Q: The target is a bacterial DUF1573 domain-containing protein: MTQFSQAVVAWGNPDFKAAVKCDIEQLSVNELPLQQGLRNGSVALDDDIQAMILNVQESDTSIRVKAGIFYKSIIAGCSCADDPTPVDEVDEHCEVQININKASGEATITLLQD

The starting antibody Fv, numbered sequentially along each chain, is: VH: QVQLQESGPGLVAPSQSLSITCTVSGFSLSDDYINWVRQPPGKGLEWLGMIKKNGRTRYNSALKSRLSISKDNSKSQVFLKMNSLHTDDTARYYCARDWNVYTLYWGQGTTLTVSS VL: DIVLTQSPASLSASVGETVTITCRASGNDVGVSAWYQQKQGKSPQLLVYYVDNLADGVPSRFSGSGSGTQYSLKINSLQPDDFGSYYCQHGDLSRHTFGGGTKLEIK

This is the structural model for those sequences.
Amino acid sequence: MTQFSQAVVAWGNPDFKAAVKCDIEQLSVNELPLQQGLRNGSVALDDDIQAMILNVQESDTSIRVKAGIFYKSIIAGCSCADDPTPVDEVDEHCEVQININKASGEATITLLQD
Amino acid sequence: QVQLQESGPGLVAPSQSLSITCTVSGFSLSDDYINWVRQPPGKGLEWLGMIKKNGRTRYNSALKSRLSISKDNSKSQVFLKMNSLHTDDTARYYCARDWNVYTLYWGQGTTLTVSS
Amino acid sequence: DIVLTQSPASLSASVGETVTITCRASGNDVGVSAWYQQKQGKSPQLLVYYVDNLADGVPSRFSGSGSGTQYSLKINSLQPDDFGSYYCQHGDLSRHTFGGGTKLEIK
């Protein structure tokens, strides 16, 4: 389960958005649905992620966060041994919903299509 | 409270080099990108470049050969260097926090005059 | 590289009028838009980010809209403090681009 420890500690404080942004930006392709969110490339990268917090809603047991995720991908293809071409990175953007359990800090992350 | 403060030489002769320092507070340079933007008198905004949280840089392609951006995270400082100054490099120079992609939070800017 | 075409370049209007400034991007990419206000002698200030989100402290008479390559800033019921320059901006992890600006002057 993905852990949003900084966000839970910061809940109720002015720093909450910065904390949840920091938690998102430390995640990998194994934790964020970046591969499913691709528009331009074929292989998602997770070494240059920037998150934008768009909406925060509270329920009794959880915090629901909508975020825009900006990241990089590459266009992977077949490379012949005698033509090694450098792989160009391309920009990507997707939106996610993050549901954070207030007590545990564990979260689920869902790709938003609209 | 987030603050960005630019400081530079004010007046420089043509062909010399510019060094401007942006000192930040209220956030860490390891968490955010910093952008440099300039505005010539009476004209619009021109993006110069950025330094990412991991220290990688991107530059305006038209100016890339003359620009260098670096930072010192421990001092909370970002540096813009520009070589081979021309009189049309006269402008107000801003550093800006890129906290939320596209959402630049600007310093006050510092004026550079390149006088021939 | 994306180019932003902002229109009009200048605009005269009276207090109480409603105005719209437009910005067109040259390509349909993954970046999104923002809008900045710059008063004479001051640094730019964020008004709208992520197309239609108001920055903190911005009055609700400002609104952003748009999709694809077309973006707009609307100012309802102009106040004296609204006169100045406005810039659209488009950006991603690699670069930022600004529109040419709109000078909004009192009629």

A: All structures and binding effects discussed here are computed predictions, not measurements.

Q: What happens with VH K52S, W99Y and V101L plus VL D92P?

A: VH K52 forms a salt bridge with target D48, VH W99 grazes target K21 and Q50, VH V101 rests on target Q50 and F70, and VL D92 meets target D91. Predicted affinity falls. VH L101 adds contact with target M52, but the salt bridge disappears, as does VL S94's hydrogen bond to target K72. Those losses probably outweigh the extra packing.

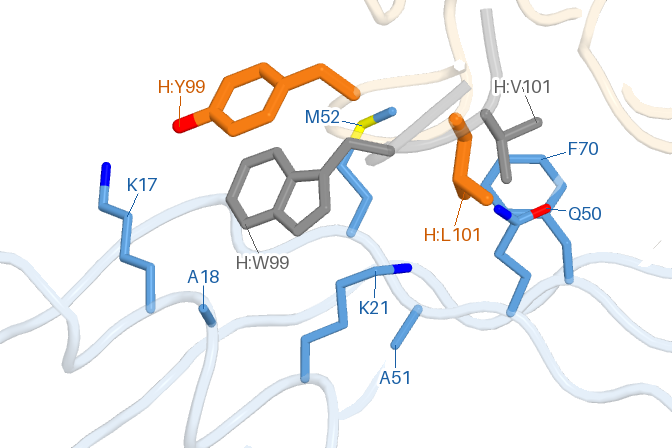
VH V101L and W99Y near target K21, Q50, M52 and F70, with old side chains gray, new ones orange and target residues blue. Here and below, any dashes link polar atoms that lie close in one sampled model; the text follows the consensus of the predictions, so the two can differ.

Q: What about VH N100E alone?

A: The asparagine lies against target M52, and this replacement is expected to hurt. Glutamate keeps that contact, but a charge beside a nonpolar methionine may be costly to desolvate.

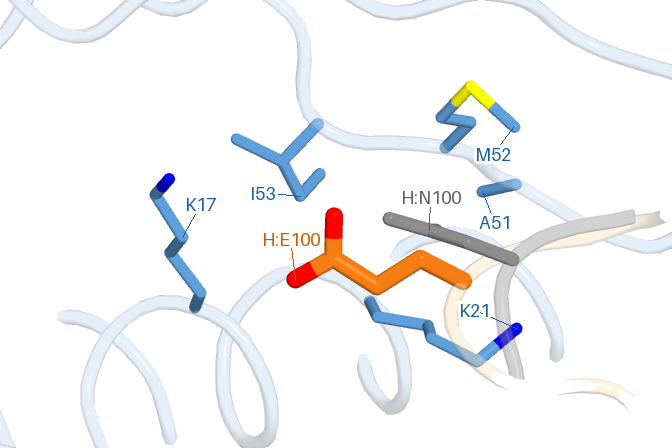
VH N100E beside target K21 and M52.

Q: How does VH Y102L fare with VL Y50W, N53R and L93S?

A: VH Y102 touches target F70. VL Y50 covers target M52, L54 and F70 and hydrogen-bonds to H93 and E95. VL N53 brushes target L54, while VL L93 sits against target D48, F70, Y71 and K72. The calculation strongly disfavors this mutant and finds no reliable pose. Disturbing both broad contacts, VL Y50 and L93, is a plausible cause.

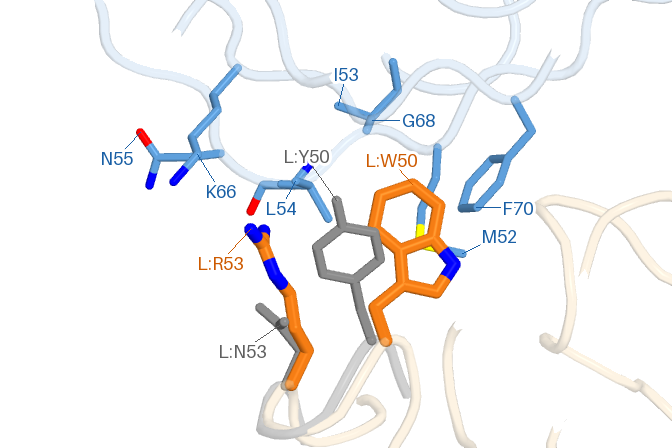
VL Y50W and N53R, overlaid on the earlier pose, near target M52, L54 and F70.

Q: And VH W99Q with VL S94R?

A: The tryptophan skims target K21 and Q50; the serine hydrogen-bonds to target K72 and D91. Predicted affinity drops. The glutamine still grazes K21, and the arginine gains a salt bridge to D91 and a hydrogen bond to target E89's backbone. However, the K72 bond goes and the binder shifts, suggesting that the long side chain fits awkwardly.

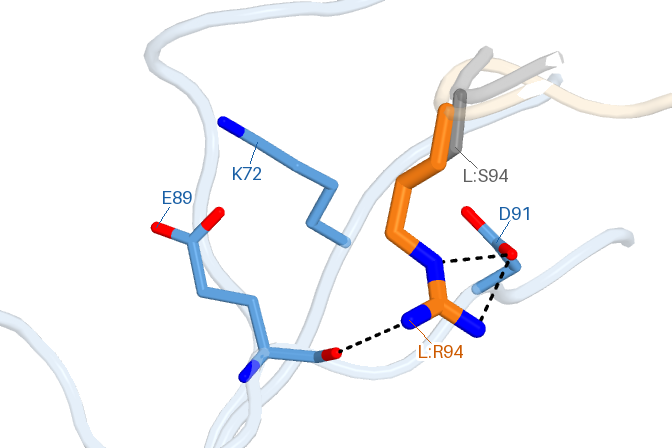
VL S94R with target K72, E89 and D91.

Q: Suppose VH D31T, K52Q and N100G accompany VL Y49K?

A: VH D31 lightly touches target E25, VH K52 pairs with target D48, and VH N100 and VL Y49 both contact target M52. This is expected to hurt badly. With no dependable pose, a lost salt bridge and poorer packing around M52 are only possible explanations.

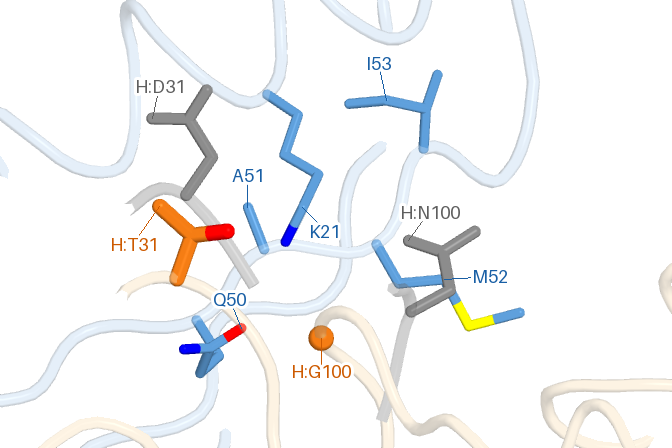
VH N100G and D31T with target K21, Q50 and M52.

Q: What comes of VH K53R, W99D and Y102F with VL V30R?

A: VH K53 bonds to target E25 and the I49 backbone, VH W99 grazes target K21 and Q50, and VH Y102 meets target F70. VL V30 contacts target R39, D91, E92 and H93. Predicted affinity is about unchanged, so the start remains the best design so far. VH R53 and F102 preserve their predecessors' interactions, which may explain the tolerance, while VL R30 settles against target F70 and H93.

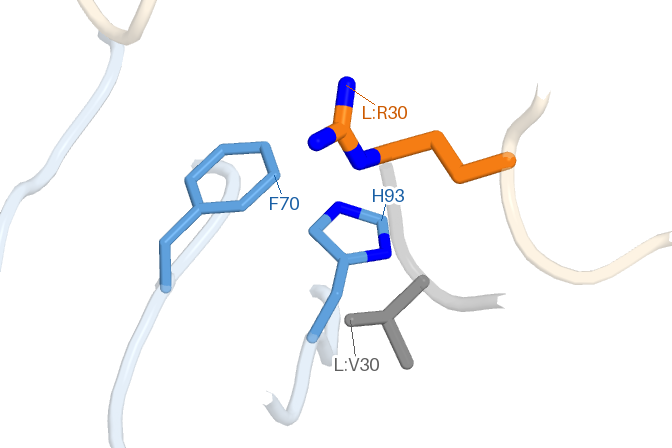
VL V30R near target F70 and H93, with the old binder overlaid on the new pose.

Q: How about VH K53N with VL V30I, L93Q and S94A?

A: The lysine holds target E25 and I49, the valine touches target R39 and D91 through H93, the leucine spans target D48 and F70 through K72, and the serine bonds to K72 and D91. Predicted affinity falls sharply, and the binder cannot be placed confidently. Removing polar bonds while making a packed leucine polar could be responsible.

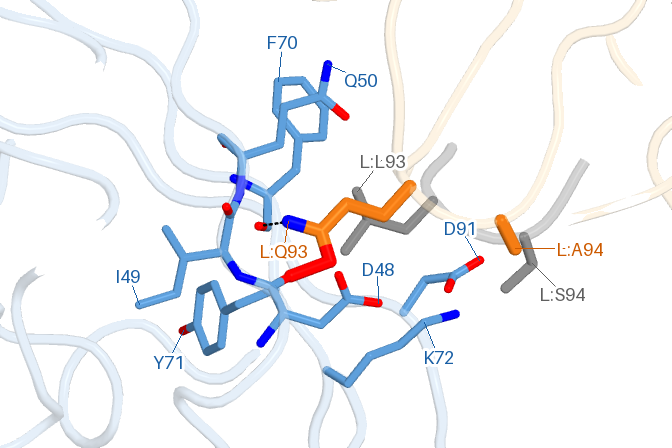
VL L93Q and S94A near target D48, F70, K72 and D91.

Q: What do VH Y33T and Y102R do alongside VL V30F and S94W?

A: VH Y33 hydrogen-bonds to target D48, and VH Y102 leans on target F70. VL V30 lies by target R39 and D91 through H93, and VL S94 bonds to target K72 and D91. The mutant is disfavored. Its pose is uncertain, so crowding and missing hydrogen bonds remain guesses.

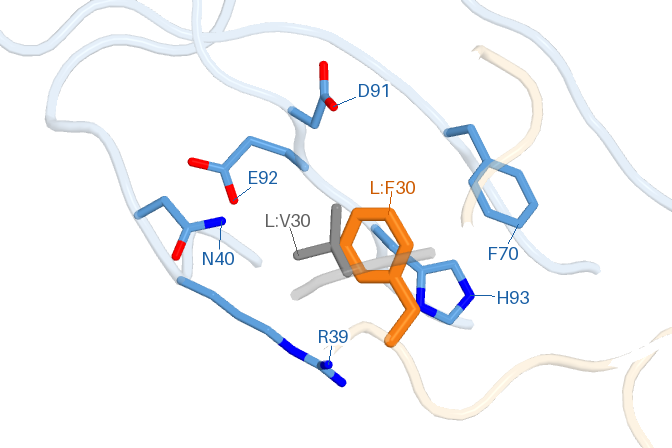
VL V30F among target R39, D91, E92 and H93.

Q: And VH D31S with VH R58V?

A: The aspartate just reaches target E25, and the arginine sits near the similarly charged target K72. The calculation sees little difference, and neither replacement is kept. Neither new residue makes a lasting contact, so that apparent repulsion may matter little.

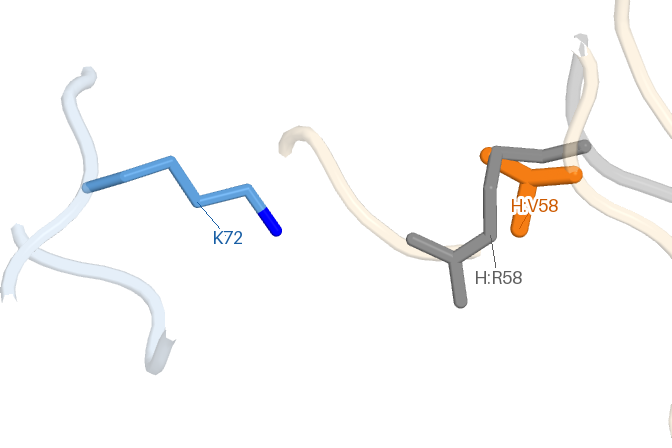
VH R58V near target K72.

Q: What does VL L93F do by itself?

A: The leucine nestles against target D48, F70, Y71 and K72. Predicted affinity falls, and no trustworthy pose emerges. Since phenylalanine is also hydrophobic, the likely problem is its larger, flatter shape.

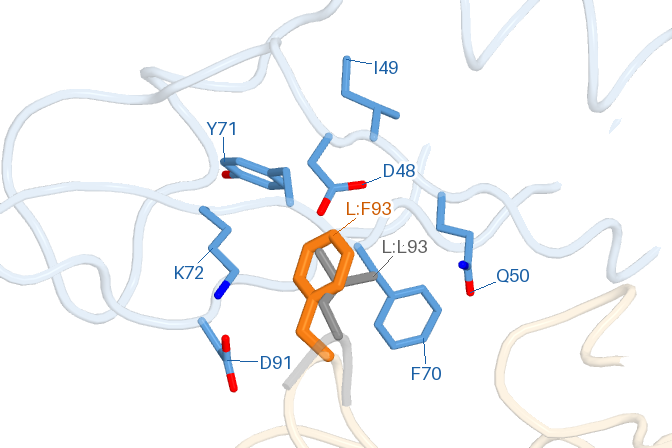
VL L93F beside target D48, F70, Y71 and K72.

Q: What about VL V30R with VL N53Y?

A: The valine contacts target R39 and D91 through H93; the asparagine hardly reaches target L54. Predicted affinity rises, making this the best design so far, and both replacements carry forward. The tyrosine packs against L54, while the arginine only brushes D91. An aromatic ring covering leucine is a plausible source of the gain, though no mutant isolates it.

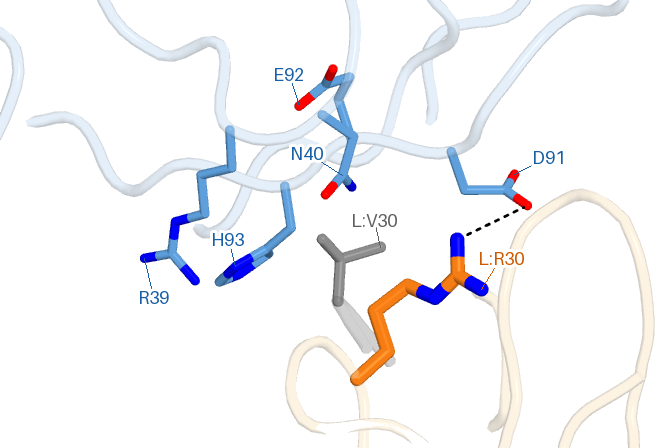
VL V30R near target R39, N40, D91 and H93.

Q: From there, how do VL S94A and R95K fare?

A: The serine hydrogen-bonds to target K72 and D91, while the arginine has no stable contact. The pair is expected to hurt. Alanine loses both bonds, the new lysine stays unengaged, and VH W99 loses packing against target K21. The missing hydroxyl is the simplest explanation.

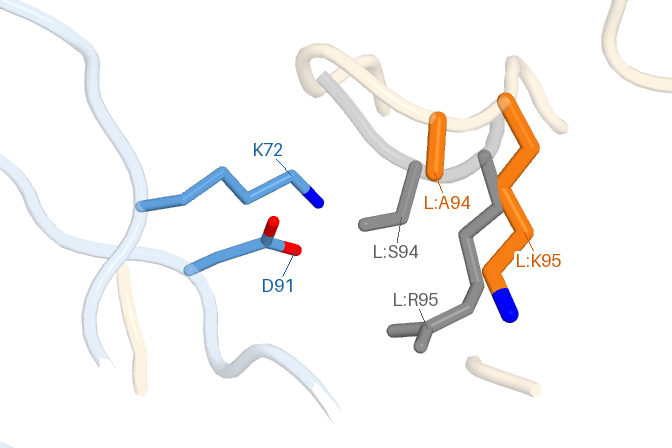
VL S94A and R95K with target K72 and D91.

Q: And VL Y50G with VL D92R?

A: The tyrosine spans target M52, L54, F70, H93 and E95; the aspartate lies against the similarly charged target D91. This mutant is heavily disfavored relative to the best design so far, and its pose is unresolved. Removing the ring and its hydrogen bonds probably overwhelms any benefit from reversing the charge.

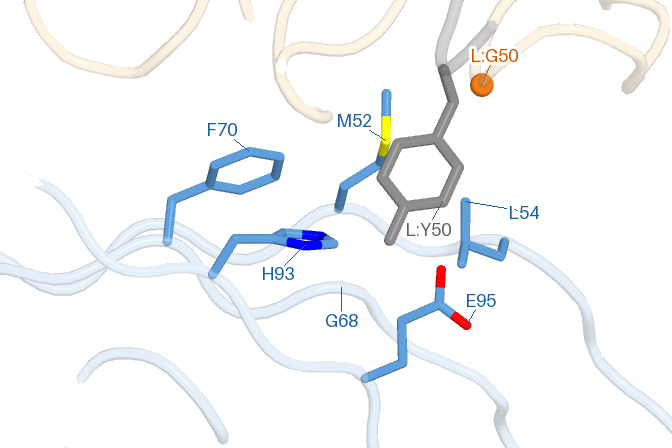
VL Y50G near target M52, L54, F70, H93 and E95.

Q: What follows from VH D32Y and Y102F with VL V32F and D92T?

A: In the best design so far, VH D32 and VL V32 lack persistent contacts, VH Y102 touches target M52 and F70, and VL D92 abuts target D91. The calculation favors this mutant, and all four replacements stay. VL F32 packs against target F70 and H93, VH Y32 grazes target A18, and VL T92 skims D91. VH F102 has no steady contact, and VH W99 loses packing on target A18 and K21. New aromatic packing and reduced repulsion may outweigh those losses, but the contributions cannot be separated.

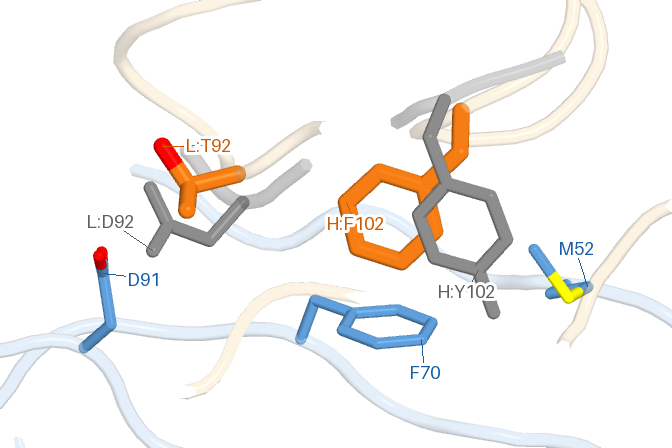
VH Y102F and VL D92T with target M52, F70 and D91.

Q: What about VH N100A alone?

A: The asparagine rests on target M52. The replacement is expected to help and is kept. Alanine packs against target M52 and F70, and its backbone hydrogen-bonds to target Q50. Elsewhere, VL T92 settles onto target D91, and VH K52 no longer sits close to target K72. A small nonpolar side chain probably lets the loop seat closer, consistent with glutamate being disfavored here.

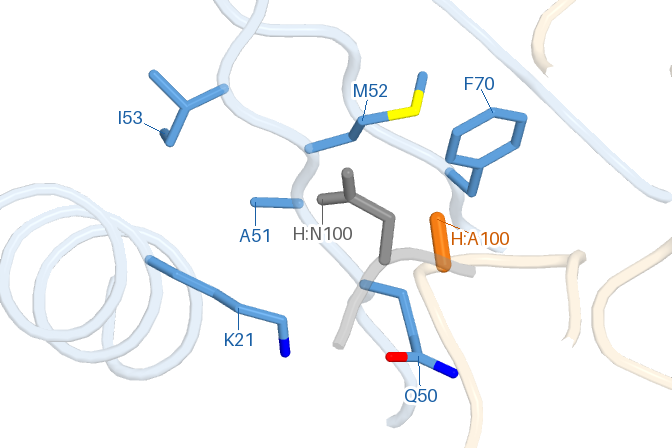
VH N100A near target Q50, M52 and F70.

Q: Which design is best overall?

A: The one carrying VH D32Y, N100A and Y102F with VL V30R, V32F, N53Y and D92T. The calculation favors it far above the start and models its interface confidently.

Its sequence is: VH: QVQLQESGPGLVAPSQSLSITCTVSGFSLSDYYINWVRQPPGKGLEWLGMIKKNGRTRYNSALKSRLSISKDNSKSQVFLKMNSLHTDDTARYYCARDWAVFTLYWGQGTTLTVSS VL: DIVLTQSPASLSASVGETVTITCRASGNDRGFSAWYQQKQGKSPQLLVYYVDYLADGVPSRFSGSGSGTQYSLKINSLQPDDFGSYYCQHGTLSRHTFGGGTKLEIK

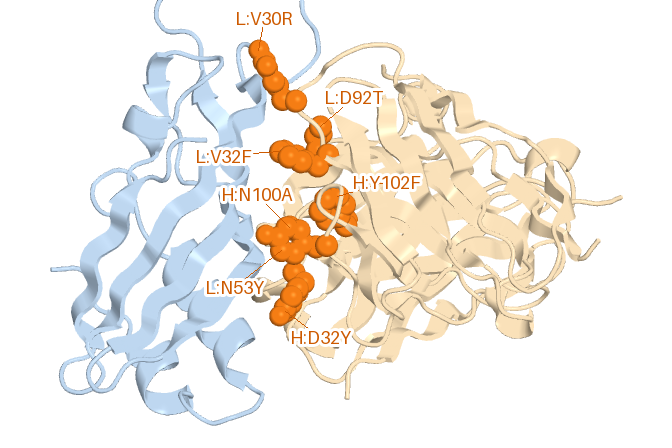
The whole final complex, with the target pale blue, the binder pale orange and side chains that differ from the start as orange spheres.

Q: What does this target want from a binder?

A: The predictions favor nonpolar coverage of the target strands bearing M52, L54 and F70. That comes from aromatic rings at VL 32, 49, 50 and 53 and VH 102, alanine at VH 100, and leucine at VL 93. VL Y50 also hydrogen-bonds to target H93 and E95.

Around that patch, they favor keeping polar partners: VH Y33 and K52 for target D48, lysine or arginine at VH 53 for target E25, and VL S94's small hydroxyl for target K72. Neutral threonine at VL 92 appears to suit target D91.

They disfavor glutamate at VH 100, phenylalanine at VL 93, and combinations replacing VH K52, VL Y50 or VL S94. Only VH 100 and VL 93 are varied alone, so the other preferences are less certain.